Interviewer: The target is a BRCT domain-containing protein from Bacillaceae, or possibly one domain of it: MTGKFKSLSLKDETFVFTGKLSFLVRKEAIKEVLLRSGKCNDYVTKKTTYVVAGLEDFQNFIKGTKSTKLKKAEKYITNGVKLKIINEQEFLELLEM

The starting nanobody, numbered sequentially rather than by an antibody scheme, is: QVQLVESGGGLVQPGGSLRLSCVDSRSISSNDWKNWYRQAPGKERELVAALTSKGKAYYADSVKGRFTISRDNAKNTVYLQMRDLKPEDTAVYYCNLENVRDPGNSPWGQGTQVTVSS

Structure prediction before any mutation:
Amino acid sequence: MTGKFKSLSLKDETFVFTGKLSFLVRKEAIKEVLLRSGKCNDYVTKKTTYVVAGLEDFQNFIKGTKSTKLKKAEKYITNGVKLKIINEQEFLELLEM
Amino acid sequence: QVQLVESGGGLVQPGGSLRLSCVDSRSISSNDWKNWYRQAPGKERELVAALTSKGKAYYADSVKGRFTISRDNAKNTVYLQMRDLKPEDTAVYYCNLENVRDPGNSPWGQGTQVTVSS
Repeated sequence: MTGKFKSLSLKDETFVFTGKLSFLVRKEAIKEVLLRSGKCNDYVTKKTTYVVAGLEDFQNFIKGTKSTKLKKAEKYITNGVKLKIINEQEFLELLEM
Repeated sequence: QVQLVESGGGLVQPGGSLRLSCVDSRSISSNDWKNWYRQAPGKERELVAALTSKGKAYYADSVKGRFTISRDNAKNTVYLQMRDLKPEDTAVYYCNLENVRDPGNSPWGQGTQVTVSS
């Protein structure tokens, strides 16, 4: 058996990516989510559970300057939707890790 | 007070090596990610290497195979070993600790200059 390890299942998790990731290209990040039975969308919806922000977008979010996707995500959070805005390190933790 | 101290930068020829150090006089939590960033003139800061709380290393494609991140828990020190340095590696290098349980509140050091030039 190969040494590939599948971490915790991402079943019922839906991911949206915003901004460039530092360690993964977008297609690789999507592949890792799909391998764990998660879903990926281009748009933030009420079903989105994670918005993964690249370094620049995440730093800007902390400072209060937000991308369109992050503005929509924050609006949903304010309205009680259970979604989290995370950075790439947190995303990698979810994958394995 | 800033508690991170980067050191080990300098001027080096292409193909050379440097080892950067990052010392945190505060306790380094086992939950912290250890990160190295760099910022070249006129560019955004980029994340080039990280060591997870479980000890797995990640690298940006631009440095993969040339840079190695490591830690010495007894010394509260994180290292970035840089080999086969190239002019595009010229930047101020910063270390940063990311607490997964409190993201976005990581302290910054002053940085250490790395210059790769003939």

Designer: Every structure and change in binding here comes from computation, not measurement.

Interviewer: What happens with A50P/G104K?

Designer: Ala50 in CDR2 rests against the target's Phe23, and Gly104 in CDR3 grazes target Ile62. The pair is predicted to destabilize the complex greatly, and no reliable pose emerges. Proline may distort the strand, or lysine may not fit where glycine does.

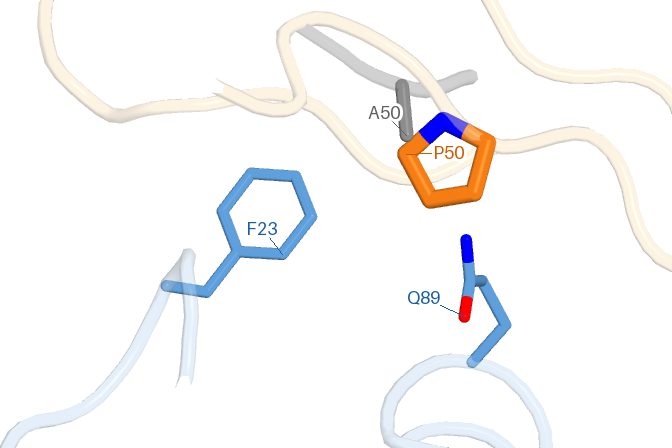
A50P beside target Phe23 and Gln89, with the old side chain gray, the new one orange and target residues blue. These views use one predicted model apiece and draw its polar contacts as dashes; some don't hold up in repeat predictions, and the text doesn't count them.

Interviewer: And K56L/Y58A?

Designer: Both are in CDR2. Lys56 brushes target Glu96 and Met97, while Tyr58 lies against target Phe23, Leu92 and Met97. Predicted affinity falls sharply, with no dependable placement. Stripping a ring from that hydrophobic patch is a plausible cause, though the lysine's charge goes too.

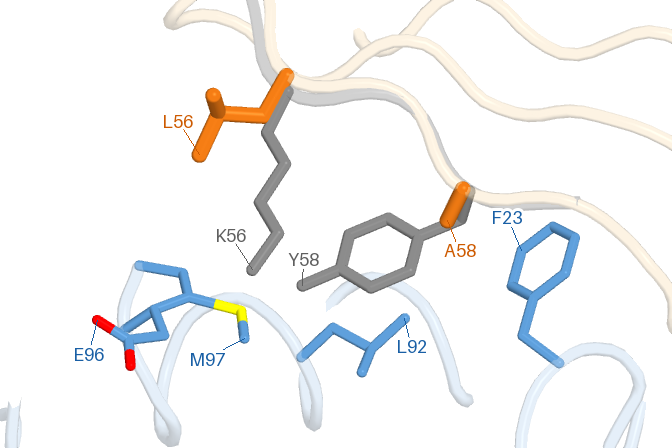
Y58A and K56L laid onto the earlier pose, with target Phe23, Leu92, Glu96 and Met97.

Interviewer: What if K56L comes with a CDR1 substitution, as W33F/K56L?

Designer: Trp33 covers target Gln89, Leu92 and Glu93 and hydrogen bonds to that glutamate; Lys56 makes only its light contact. This variant is far inferior by the score, and its pose is uncertain. Phenylalanine cannot donate that bond, but K56L could equally be responsible.

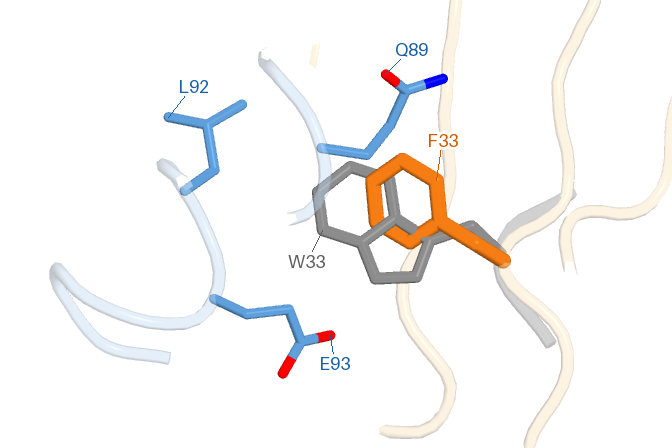
W33F laid onto the earlier pose, with target Gln89, Leu92 and Glu93.

Interviewer: How does N35D fare alone?

Designer: Asn35 in CDR1 hydrogen bonds to target Gln89. Predicted affinity drops steeply, and the nanobody finds no convincing position. Aspartate keeps the size but trades a hydrogen bond donor for a negative charge, which probably suits this glutamate-rich surface poorly.

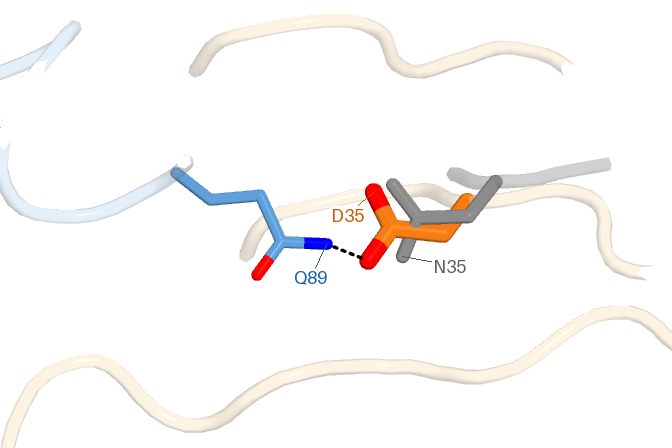
N35D beside target Gln89.

Interviewer: What about A50N/V100F?

Designer: Ala50 meets target Phe23, and Val100 in CDR3 leans on target Glu93. Together the substitutions are predicted to destabilize the complex severely, leaving no trustworthy pose. A polar amide may be unwelcome beside Phe23, or the new ring may be too bulky.

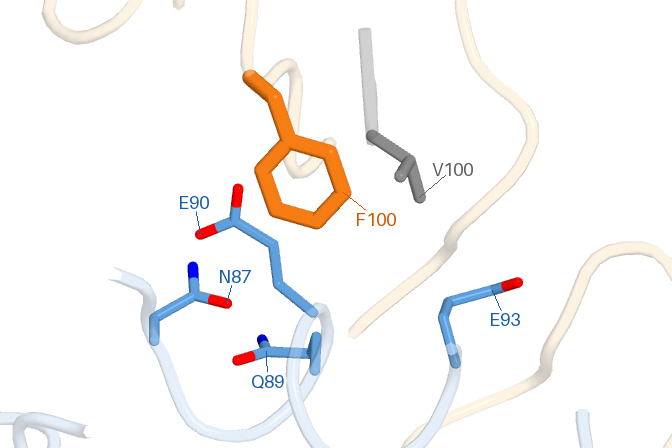
V100F laid onto the earlier pose, with target Asn87, Gln89, Glu90 and Glu93.

Interviewer: Where does N35R/G104F land?

Designer: It replaces Asn35, the partner of target Gln89, and Gly104, at the edge of target Ile62. By the score it is much inferior, and its placement is unresolved. Both side chains grow considerably, so crowding is possible at either site.

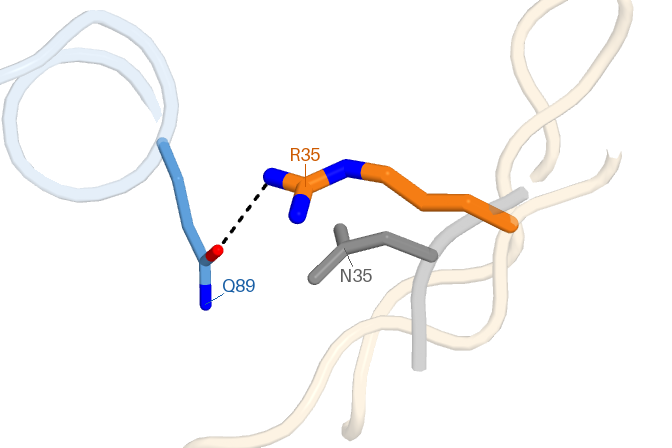
N35R beside target Gln89.

Interviewer: And Y58N?

Designer: This removes the ring lying on target Phe23, Leu92 and Met97. Predicted affinity is essentially unchanged, so the starting design remains the template, the best so far. Asn58 still contacts Phe23 and Leu92 and hydrogen bonds to Met97's backbone. The nanobody's Ser53 gains a backbone bond to target Glu93, while Trp33 shifts from target Leu92 to Glu90. Gains and losses may simply cancel.

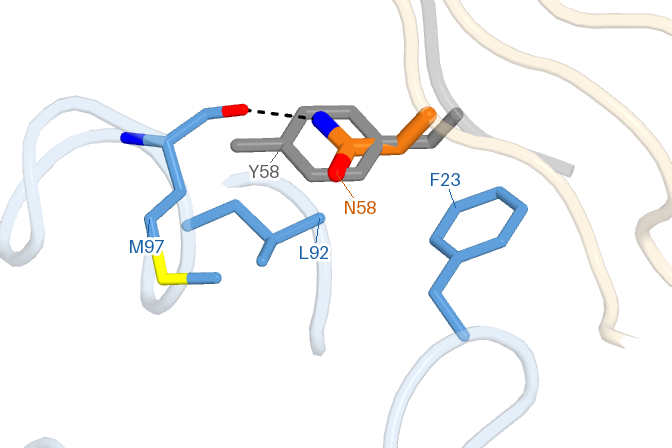
Y58N with target Phe23, Leu92 and Met97.

Interviewer: What does V100Y do?

Designer: Val100 sits against target Glu93. Tyrosine there is predicted to destabilize the complex, and no pose can be trusted. With this substitution isolated, I infer that a large ring fits poorly at 100 in this template.

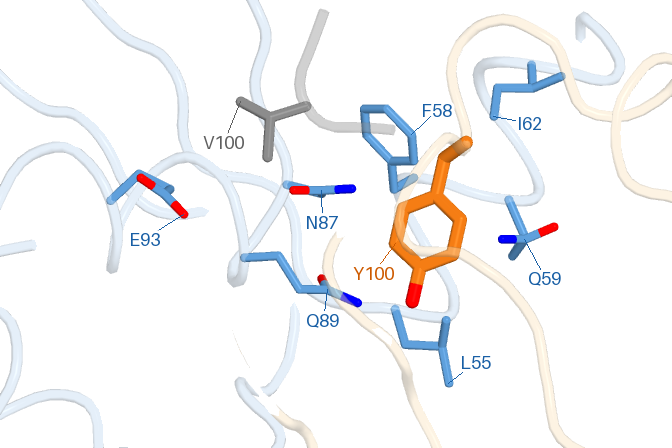
V100Y laid onto the earlier pose, with target residues including Phe58, Asn87, Gln89 and Glu93.

Interviewer: How about W33S/A50V?

Designer: Trp33 spans target Gln89, Leu92 and Glu93, bonding to the last, and Ala50 touches target Phe23. Predicted affinity rises, and this becomes the template. Ser33 only skims Gln89 and Glu93, while Val50 keeps the Phe23 contact. Elsewhere, the nanobody's Tyr37 hydrogen bonds to Gln89, Thr52 reaches target Glu96, and Ser53's backbone bonds to Glu93. Valine may fill the space beside Phe23 better, or serine may let CDR2 settle closer; the two effects aren't separated.

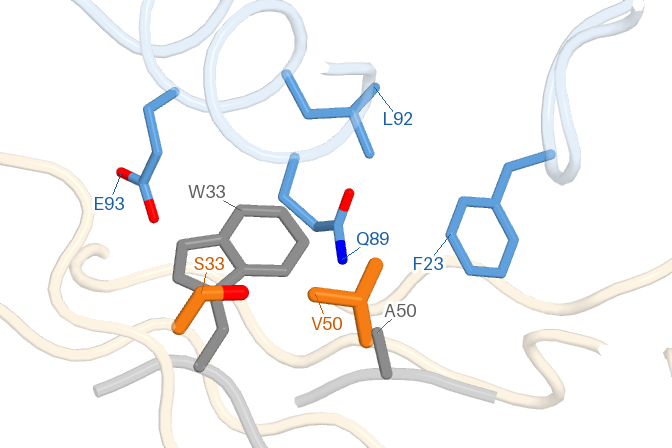
W33S and A50V with target Phe23, Gln89, Leu92 and Glu93.

Interviewer: What follows from S53P on that template?

Designer: Ser53 in CDR2 holds target Glu93 through both backbone and side-chain hydrogen bonds. The variant is inferior by the score. Pro53 merely rests on Glu93, although Asn35 bonds to target Gln89 and Pro103 meets target Phe58. Proline has neither a backbone NH nor a hydroxyl to offer the carboxylate, which likely explains the loss.

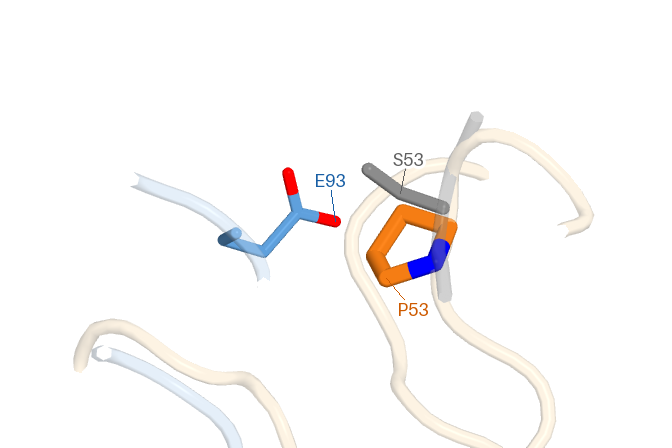
S53P beside target Glu93.

Interviewer: And combined, as S33W/S53P?

Designer: Ser33 lightly touches target Gln89 and Glu93, and Ser53 bonds to Glu93. Predicted affinity falls a long way, with no credible pose. Restoring tryptophan does not rescue the proline, and there are no dependable contacts to explain the deeper loss.

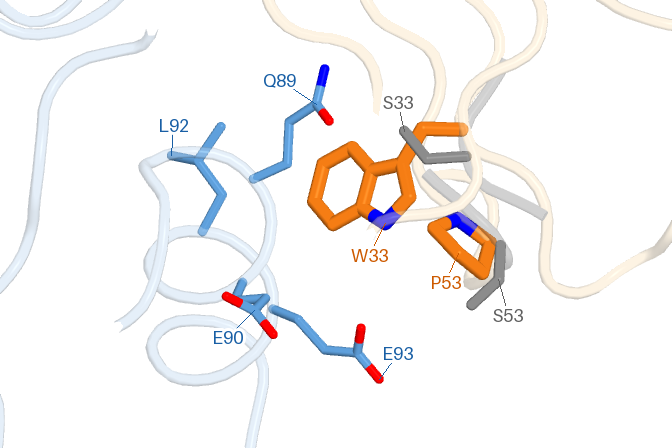
S33W and S53P with target Gln89, Glu90, Leu92 and Glu93.

Interviewer: What do you see for S33Y/T52I?

Designer: Ser33 hardly reaches the target, and Thr52 in CDR2 contacts target Glu96. The pair is predicted to stabilize the complex and is carried forward. Tyr33 lies on target Gln89 and Glu93, and Ile52 stretches across target Leu92, Glu93 and Glu96. The nanobody's Lys56 forms a salt bridge with Glu96, while Asn35 bonds to Gln89 and Val50 touches it. Fuller coverage of this helix probably helps, since even glutamates offer nonpolar carbons to pack against, but neither substitution can claim sole credit.

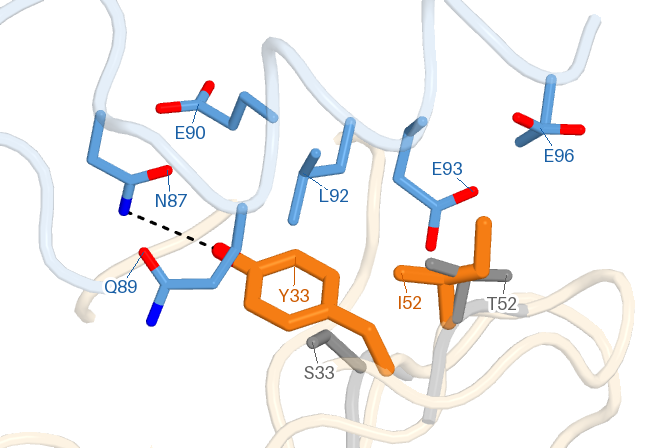
T52I and S33Y with target Asn87, Gln89, Glu90, Leu92, Glu93 and Glu96.

Interviewer: How does S53T/Y59G compare?

Designer: Ser53 bonds to target Glu93, and Tyr59 in CDR2 just brushes target Ser22 and Phe23. The variant is far inferior by the score and has no settled pose. Threonine retains the hydroxyl but its branch may crowd the site; alternatively, glycine may loosen the strand at 59.

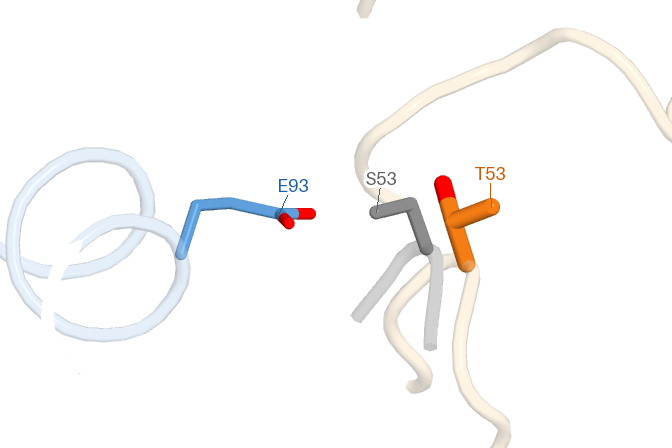
S53T laid onto the earlier pose, with target Glu93.

Interviewer: And S53G/Y58L?

Designer: Ser53 grips target Glu93, while Tyr58 contacts target Phe23 and Leu92 and, in this template, hydrogen bonds to target Glu96. A large fall in affinity is predicted, with the placement in doubt. Each substitution deletes a hydroxyl beside a glutamate, so either could matter.

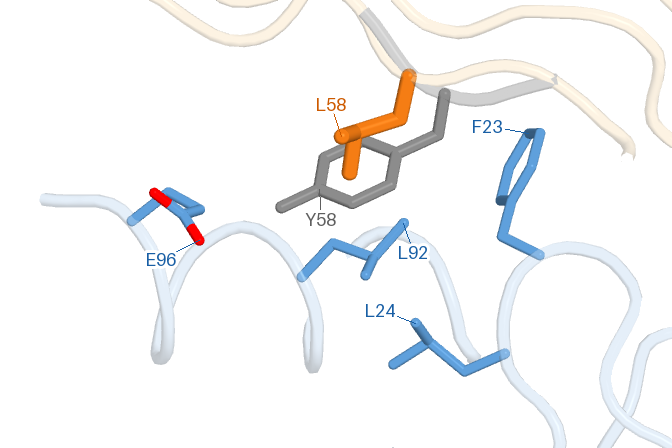
Y58L with target Phe23, Leu24, Leu92 and Glu96.

Interviewer: What comes of Y33W?

Designer: Tyr33 sits on target Gln89 and Glu93. The variant is superior by the score and takes over as the template. Trp33 keeps those contacts, extends to target Asn87 and Glu90, and hydrogen bonds to Glu93. Pro103 gains target Phe58, although the nanobody's Tyr37, Leu47 and Val50 lose their hold on Gln89. The broader indole and its NH probably outweigh those losses, so the earlier gain with Ser33 need not mean this site prefers something small.

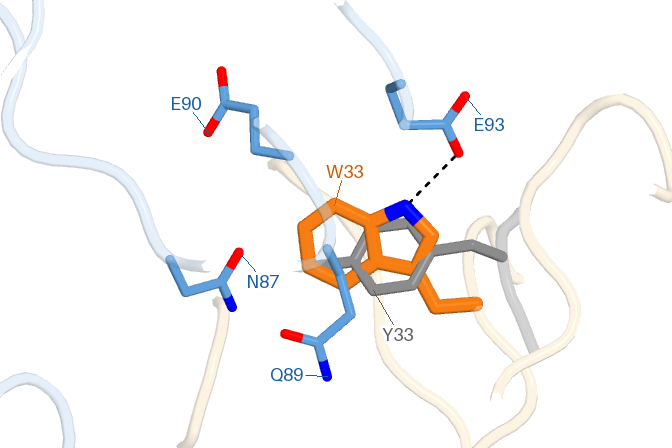
Y33W with target Asn87, Gln89, Glu90 and Glu93.

Interviewer: What is the effect of I52S/S53P?

Designer: Ile52 covers target Leu92, Glu93 and Glu96, and Ser53 bonds to Glu93. Predicted affinity falls. Ser52 hydrogen bonds to Glu96, but Pro53 scarcely reaches Glu93. Trp33 slides from target Asn87 and Glu90 toward Leu92, and framework Tyr37 loses target Leu55. The new bond apparently cannot repay the lost packing and Ser53's bonds.

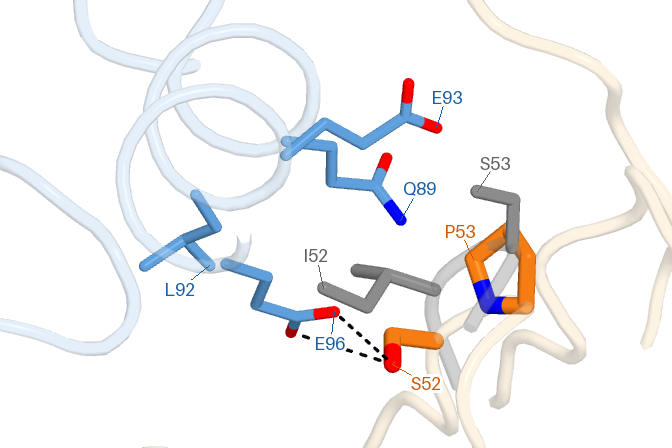
I52S and S53P with target Gln89, Leu92, Glu93 and Glu96.

Interviewer: And V50W/Y58F?

Designer: Both residues rest on target Phe23, and Tyr58 also touches target Leu92 and bonds to Glu96. This pair is predicted to destabilize the complex heavily, with no reliable pose. Tryptophan may overfill position 50, and phenylalanine cannot make the Glu96 bond; their shares are unknown.

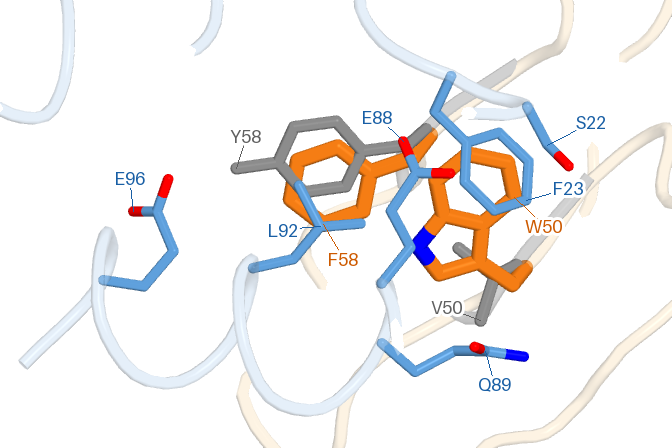
Y58F and V50W laid onto the earlier pose, with target residues including Phe23, Gln89, Leu92 and Glu96.

Interviewer: Which design comes out best overall?

Designer: The Y33W variant, which is far superior to the start by the score and has a confidently modelled interface. Position 33 has returned to tryptophan, so the net change is A50V/T52I: QVQLVESGGGLVQPGGSLRLSCVDSRSISSNDWKNWYRQAPGKERELVAVLISKGKAYYADSVKGRFTISRDNAKNTVYLQMRDLKPEDTAVYYCNLENVRDPGNSPWGQGTQVTVSS

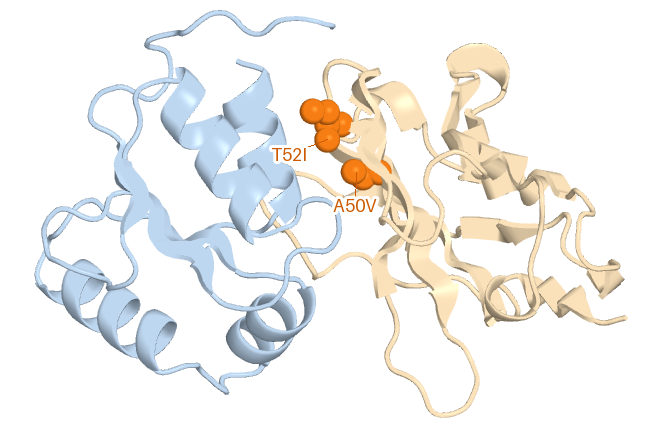
The final complex, with the target pale blue, the binder pale orange and side chains that differ from the start as orange spheres.

Interviewer: What does this target want from a binder?

Designer: The predictions favor covering the target's helix from Gln89 to Glu96, along with neighboring Phe23, using nonpolar packing edged by hydrogen bond donors. On the nanobody, that means tryptophan at 33 over Gln89 and Glu93, and moderately sized aliphatic residues in CDR2: Val50 on Phe23 and Ile52 across Leu92, Glu93 and Glu96. Around them, neutral Asn35 bonds to Gln89, Ser53 to Glu93, and Lys56 and Tyr58 to Glu96. Position 58 also accepts asparagine in the starting design, so a ring is not essential there. Framework Tyr37 and Leu47 add contact with target Leu55.

The predictions most clearly disfavor aspartate at 35, proline at 53 and tyrosine at 100, each seen alone. Proline, asparagine or tryptophan at 50, leucine at 56, bulk at 104 and nonpolar replacements at 58 also warrant caution, though they appear only in pairs, where the blame remains uncertain.